A phenylalanine, flanked by two prolines on a β-strand, marked the site addressed on the MD-2-related lipid-recognition domain-containing protein of Strigamia maritima. The binder was a 123-residue nanobody, numbered here sequentially rather than by an antibody scheme. All structures and effects on binding came from computational prediction, and none was measured.

Target sequence: MASKTFSFFALAIIAVFIHSGHADLQYTDCGSKTGTLEKVDMIPPCVTEVCTLPSGQNVTIKLTFKSNEVAKSVTAVVHGLIGGLPFPFPLPNPNACQDSGLTCPLQASTEYQYHEELPILSSYPKLAVTIKYELVDENKEDIVCVEIPSQIK

Starting nanobody: QVQLQESGGGLVQPGGSLRLSCAASGDLRNIIYYGWYRQAPGHQRELVAVKLIGAPPKYTESVKGRFTISRDNARKMVYLQMNSLKPEDTAVYYCNALKQYLRGGLYTFRHYWGQGTQVTVSS

Backbone model:
Amino acid sequence: MASKTFSFFALAIIAVFIHSGHADLQYTDCGSKTGTLEKVDMIPPCVTEVCTLPSGQNVTIKLTFKSNEVAKSVTAVVHGLIGGLPFPFPLPNPNACQDSGLTCPLQASTEYQYHEELPILSSYPKLAVTIKYELVDENKEDIVCVEIPSQIK
Amino acid sequence: QVQLQESGGGLVQPGGSLRLSCAASGDLRNIIYYGWYRQAPGHQRELVAVKLIGAPPKYTESVKGRFTISRDNARKMVYLQMNSLKPEDTAVYYCNALKQYLRGGLYTFRHYWGQGTQVTVSS
Repeated sequence: MASKTFSFFALAIIAVFIHSGHADLQYTDCGSKTGTLEKVDMIPPCVTEVCTLPSGQNVTIKLTFKSNEVAKSVTAVVHGLIGGLPFPFPLPNPNACQDSGLTCPLQASTEYQYHEELPILSSYPKLAVTIKYELVDENKEDIVCVEIPSQIK
Repeated sequence: QVQLQESGGGLVQPGGSLRLSCAASGDLRNIIYYGWYRQAPGHQRELVAVKLIGAPPKYTESVKGRFTISRDNARKMVYLQMNSLKPEDTAVYYCNALKQYLRGGLYTFRHYWGQGTQVTVSS
């Protein structure tokens, strides 16, 4: 009689605790037109649904996407949405064809990984902000558009 | 809570000027920005000007160089100086404040609005 009661309760308890959920980085596609956004990553990692952007530090943004077009040039454009209003978020390097992991021209049906530093200046107010990150082609069309709910702390 | 009361609207000829005032009262801590919006008949309310703490003022394109937002913190006033007025500036103008709250380690926002003041630009 060594088989019946031990396994059932232990497995039920283990199964409940195995379903631990990390909040992954939450983002919204805001109008990717000539590309398909596949993955968004952040360094330091975003471990909550609202990403914390540490004041006085740089945050690395990584965008994995498939280009559905030949794009001769790619420009990164970033805004902070505060209370629904867009405020420019300057990048040190807005040219995504240089030092950002892309080889321009982009080829159709080809996967790319973009990366760039986003400086969170200590002079920025500490507030809720949605990061709107766009990669635009030479025609000012969105290849990808992503919105990342965040807060500066 | 925050209360906003606009004044200074009226009828003005094209090329004229008006100064709108917004008196703010209540709990004014943690206001992230003040702004002015306008709504013409049959149109959605649109941003005119906003002043975010720590940043230069931002204006909608059609009013750049003609309108100026400013604040008097001691008097708890927000102003919109409107110069070189055009018939397309005719609208109800609303004062707006964005107040930030901290709850459970997360920032949240609330918008506050005034009742509006009519500006009419016609000959």

At the start, CDR1, CDR2 and one framework residue covered the target's hydrophobic I82, L85 and F87. CDR3 lay against target I82 and G83, the stretch from K126 to A128, and Q151 and K153. Each candidate was made from, and compared with, the best design so far, called the parent sequence.

The first candidate carried I53T and A55W in CDR2. I53 had rested on target P125, while A55 had made no steady contact. What the pair produced was tighter predicted binding, and both substitutions were kept. W55 packed against target I82, F87, P88, F89, Y124 and P125 and hydrogen-bonded to the P88 backbone, whereas T53 only grazed S123 and P125. The large indole covering a nonpolar patch was the likely cause, although neither change was tested alone.

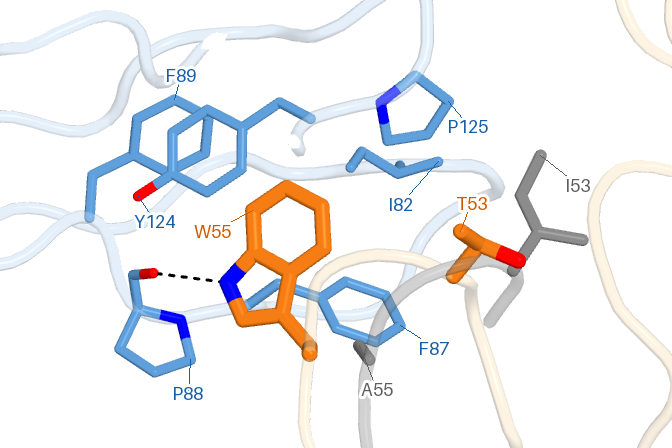
A55W and I53T beside target I82, F87, P88, F89, Y124 and P125, with old side chains gray, new ones orange and target residues blue. These views use one predicted model apiece and draw its polar contacts as dashes; the discussion ignores those that don't recur across predictions.

L52R replaced a CDR2 leucine that lay against target I82 and F87. In predicted binding, the advantage went to the parent sequence by a wide margin. R52 barely reached I82, F87 and P125, and binder W55 lost its packing on I82 and F87 along with its hydrogen bond. A long, charged side chain probably fitted this hydrophobic patch poorly and unsettled the tryptophan.

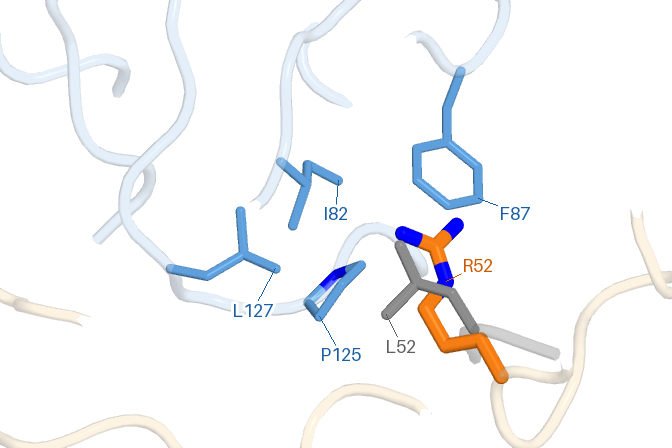
L52R beside target I82, F87, P125 and L127.

Next came T53N, at a threonine that brushed target S123 and P125, with L106I, at a CDR3 leucine resting on target V50. Placed in the parent sequence, they left modelled binding where it was and were not kept. N53 skimmed P125, I106 still met V50, and binder F109 gained contact with target L127. Both exchanges seemed too conservative to matter.

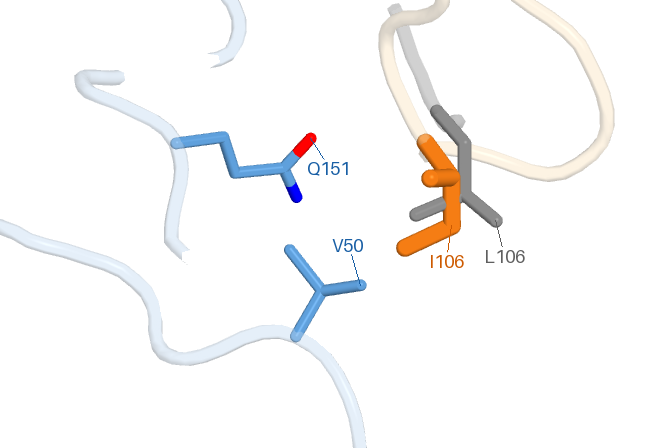
L106I beside target V50 and Q151.

L106I was then tried alone at the same contact with target V50. Predicted binding stayed level, and the leucine remained. Isoleucine packed on V50 too, suggesting that this contact was indifferent to where the side chain branched.

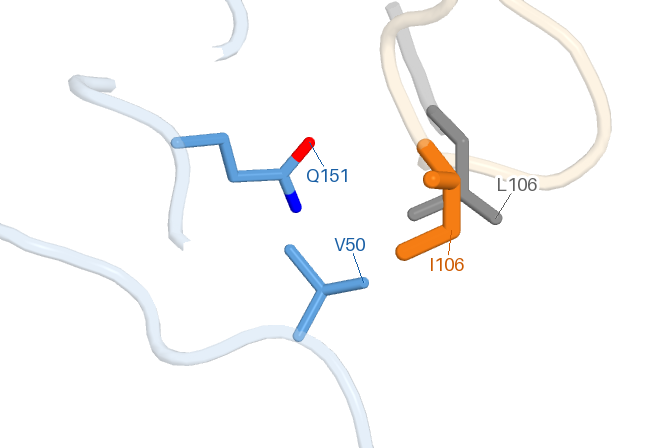
L106I on its own, with target V50 and Q151.

The binder was next altered by G54V in CDR2 and L102E in CDR3. G54 had lightly touched target S123 and Y124, and L102 had had no steady partner. The predicted grip tightened, and both substitutions entered the parent sequence. V54 packed on target S123, E102 formed a salt bridge with target K153, and binder T53 settled onto P125. Added packing, charge pairing or both could have accounted for the gain.

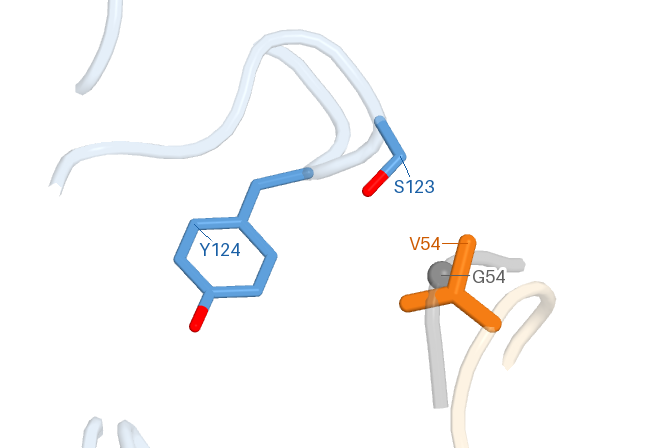
G54V beside target S123 and Y124.

L106I returned with Y107F. L106 had touched target V50, while Y107 had lain across target K126, L127, A128, Q151 and K153, its backbone hydrogen-bonded to Q151. The computed consequence was preserved binding, and the parent sequence stood. All these contacts survived, so the tyrosine hydroxyl appeared dispensable.

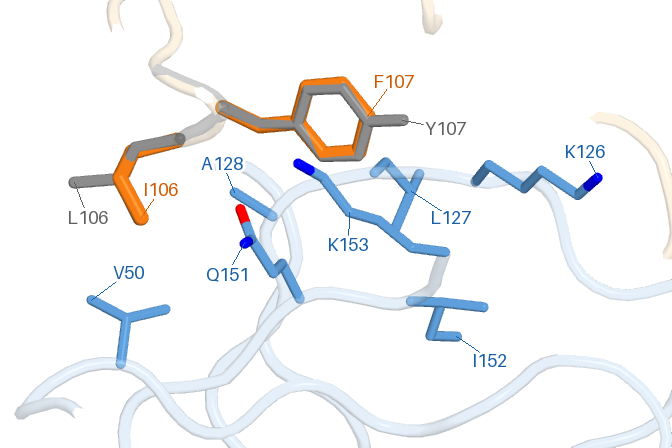
Y107F and L106I beside target V50, K126, L127, A128, Q151, I152 and K153.

L52F and F109D changed two neighbours of target I82: L52 had also touched F87, and F109 had also touched G83 and A128. What they produced was essentially unaltered predicted binding, and neither was retained. F52 kept the leucine's contacts and added target P125 and L127. D109 barely met G83 and A128, and binder Q100 lost its hydrogen bond to A128. A gain at one position may have offset a loss at the other, but the pair could not establish that.

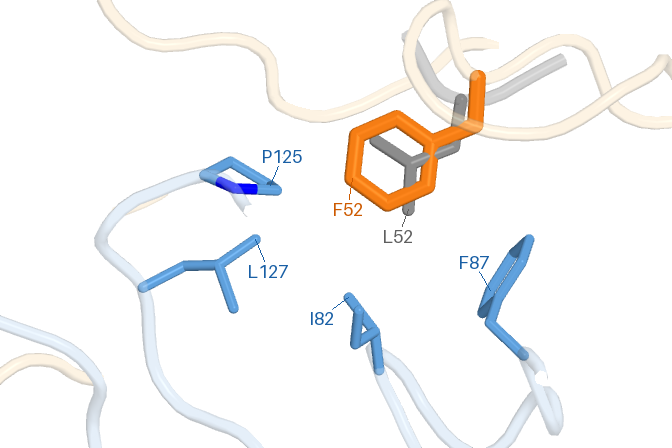
L52F beside target I82, F87, P125 and L127.

Y33F and Y107D replaced the CDR1 tyrosine on target L85 and the CDR3 tyrosine spanning target K126 to A128, Q151 and K153. The comparison of predicted binding favored the parent sequence. F33 still packed on L85, but D107 only grazed A128, and binder Q100 lost both hydrogen bonds to the target backbone. Removal of the ring at 107 was the likelier cause.

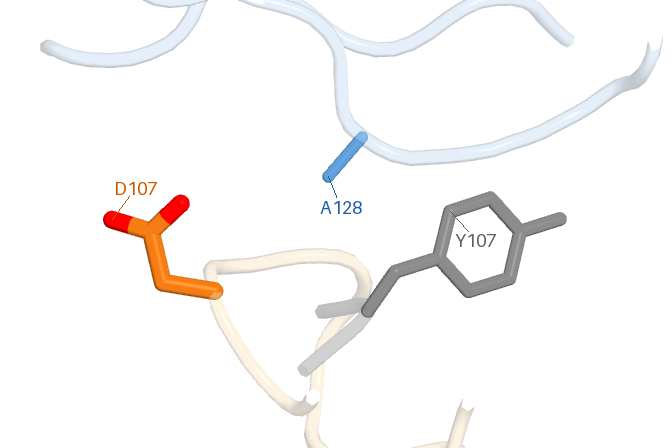
Y107D beside target A128, with the old binder laid onto the new pose.

Y33K and L106A changed the residues resting on target L85 and V50, respectively. Placed in the parent sequence, they shifted modelled binding sharply for the worse and were dropped. K33 barely reached target G83, and A106 left V50, only brushing Q151 and K153. Binder Y107 lost its backbone hydrogen bond, and L98 and F109 each lost some packing. Two separate hydrophobic supports had apparently been weakened at once.

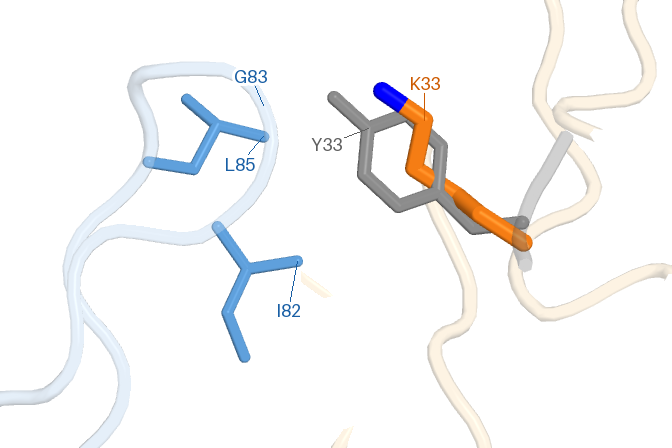
Y33K beside target I82, G83 and L85.

Y33K alone again replaced the ring on target L85. Predicted binding dropped, and the tyrosine stayed. K33 made only glancing contact with G83 and L85, while binder L98 came off G83 and F109 off I82 and G83. Lysine was probably a poor substitute in this nonpolar cluster. The larger loss in the previous candidate suggested that L106A had carried its own cost.

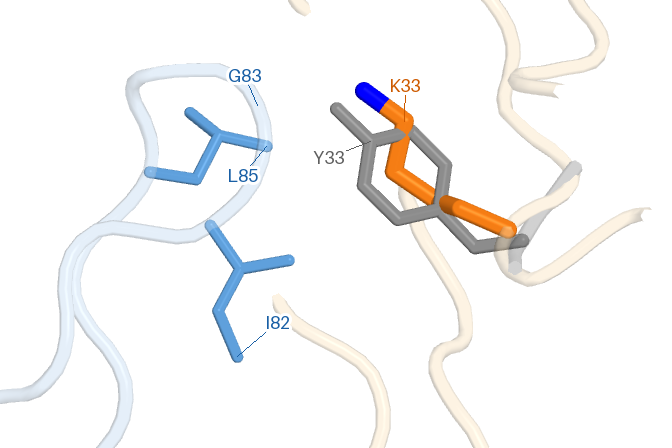
Y33K on its own, with target I82, G83 and L85.

The binder was then altered by F109Q, at a CDR3 ring that had packed on target I82, G83 and A128. Its modelled grip was thereby tightened, and this candidate became the parent sequence. Q109 packed on A128 and hydrogen-bonded to its backbone, while binder H111 gained packing and a hydrogen bond at the G83 backbone. An amide able to pair with exposed main chain seemed to suit this spot better than a ring.

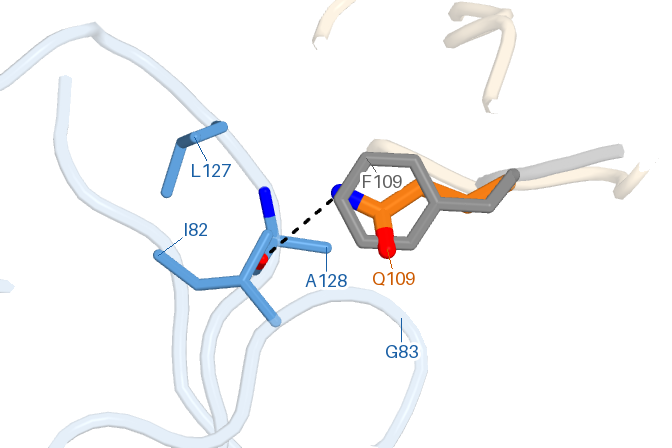
F109Q beside target I82, G83, L127 and A128.

L98H and Q109N followed in CDR3, where L98 had lain on target I82 and G83 and Q109 had bonded to A128. The predicted consequence was greatly weakened binding, and the pair was discarded. H98 scarcely touched G83, N109 scarcely touched A128, and binder H111 lost its hold on G83. Asparagine may have been one carbon too short to keep the bond, though the more polar histidine could also have contributed.

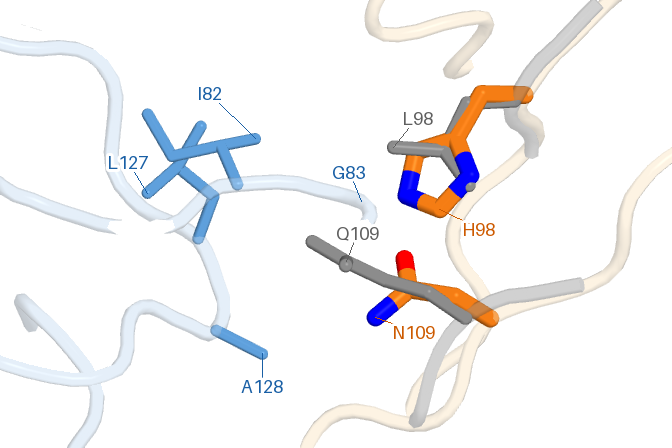
Q109N and L98H beside target I82, G83, L127 and A128.

L98H was also paired with Y107D, changing the leucine on target I82 and G83 and the ring across K126 to A128, Q151 and K153. What this produced was far weaker computed binding, so the parent sequence stood. H98 kept the leucine's contacts and hydrogen-bonded to the G83 backbone, but D107 packed only on A128. Binder Q100 lost its bond to target K126, E102 its salt bridge, and G105 its bond to Q151. This pointed to the missing ring, which may have braced the loop, without clearing H98.

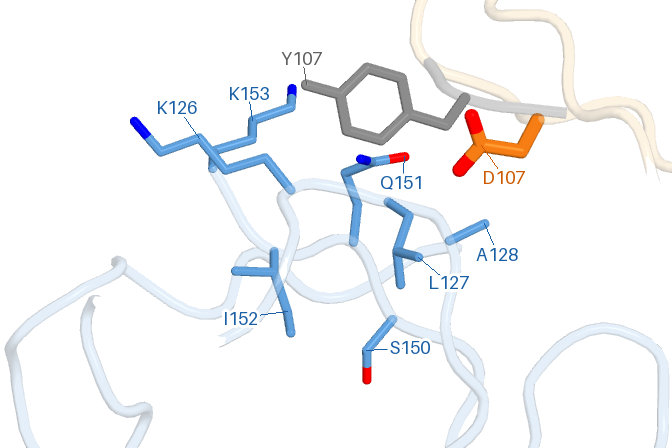
Y107D beside target K126, L127, A128, S150, Q151, I152 and K153.

Q100E and E102T moved a negative charge along CDR3. Q100 had packed on target L127 and bonded to the K126 and A128 backbone, and E102 had paired with K153. In predicted binding, the advantage lay with the parent sequence. E100 kept L127 and A128 but lost the K126 bond, and T102 made no steady contact. Losing the amide's hydrogen donor, the salt bridge or both probably outweighed a new bond from binder Q109 to target G83.

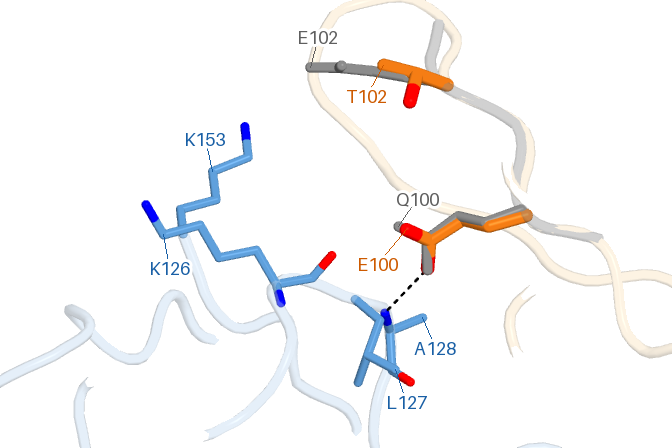
Q100E and E102T beside target K126, L127, A128 and K153.

Y107F alone removed the hydroxyl from the ring lying on target K126 to A128, Q151 and K153. Placed in the parent sequence, it left expected binding where it was and was not adopted. F107 reproduced the tyrosine's contacts, again implying that the ring did the work.

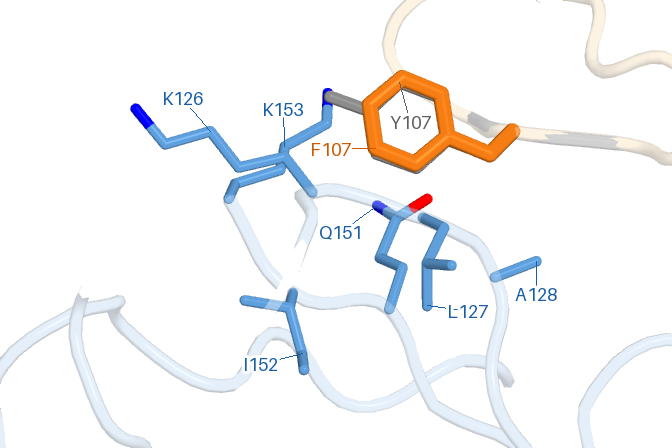
Y107F beside target K126, L127, A128, Q151, I152 and K153.

W55M and Y107Q replaced two aromatics, one on the patch around target F87 and P125 and the other between target K126 and K153. Given both, predicted binding dropped steeply, and neither was kept. M55 held only F87, and binder L52, T53 and V54 each lost packing. Q107 touched L127 and hydrogen-bonded to A128 and Q151 but covered less surface. Flexible chains apparently could not replace the broad rings, though each position's share remained unknown.

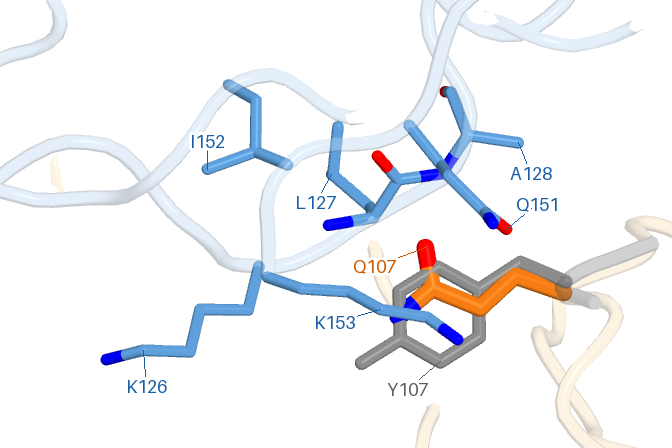
Y107Q beside target K126, L127, A128, Q151, I152 and K153.

The best design was the F109Q candidate, which also carried I53T, G54V, A55W and L102E. Its predicted binding was far better than that of the start, and its interface was modelled with confidence.

Final sequence: QVQLQESGGGLVQPGGSLRLSCAASGDLRNIIYYGWYRQAPGHQRELVAVKLTVWPPKYTESVKGRFTISRDNARKMVYLQMNSLKPEDTAVYYCNALKQYERGGLYTQRHYWGQGTQVTVSS

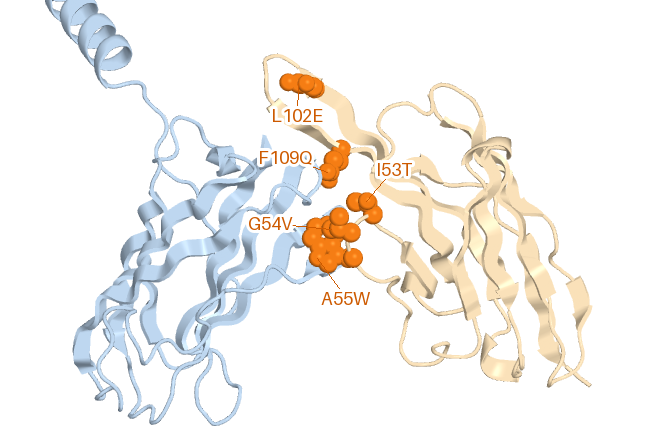
The whole final complex, with the target pale blue, the binder pale orange and side chains that differ from the start as orange spheres.

Overall, the predictions favored a binder with two aromatic anchors: tryptophan at 55 on the patch around target F87 and P125, and tyrosine or phenylalanine at 107 across target K126 to A128, Q151 and K153. Hydrophobic support came from binder Y33, L52 and L98 around target I82 to F87, and from leucine or isoleucine at 106 on target V50. The favored polar residues each had a definite partner, with glutamines at 100 and 109 and histidine at 111 bonding to target backbone, and glutamate at 102 facing target K153. The predictions argued against positive charge at binder positions 33 and 52. On the less direct evidence of paired substitutions, they also argued against removing either anchor ring, shortening 106 or 109, placing histidine at 98, or moving the acid from 102 to 100.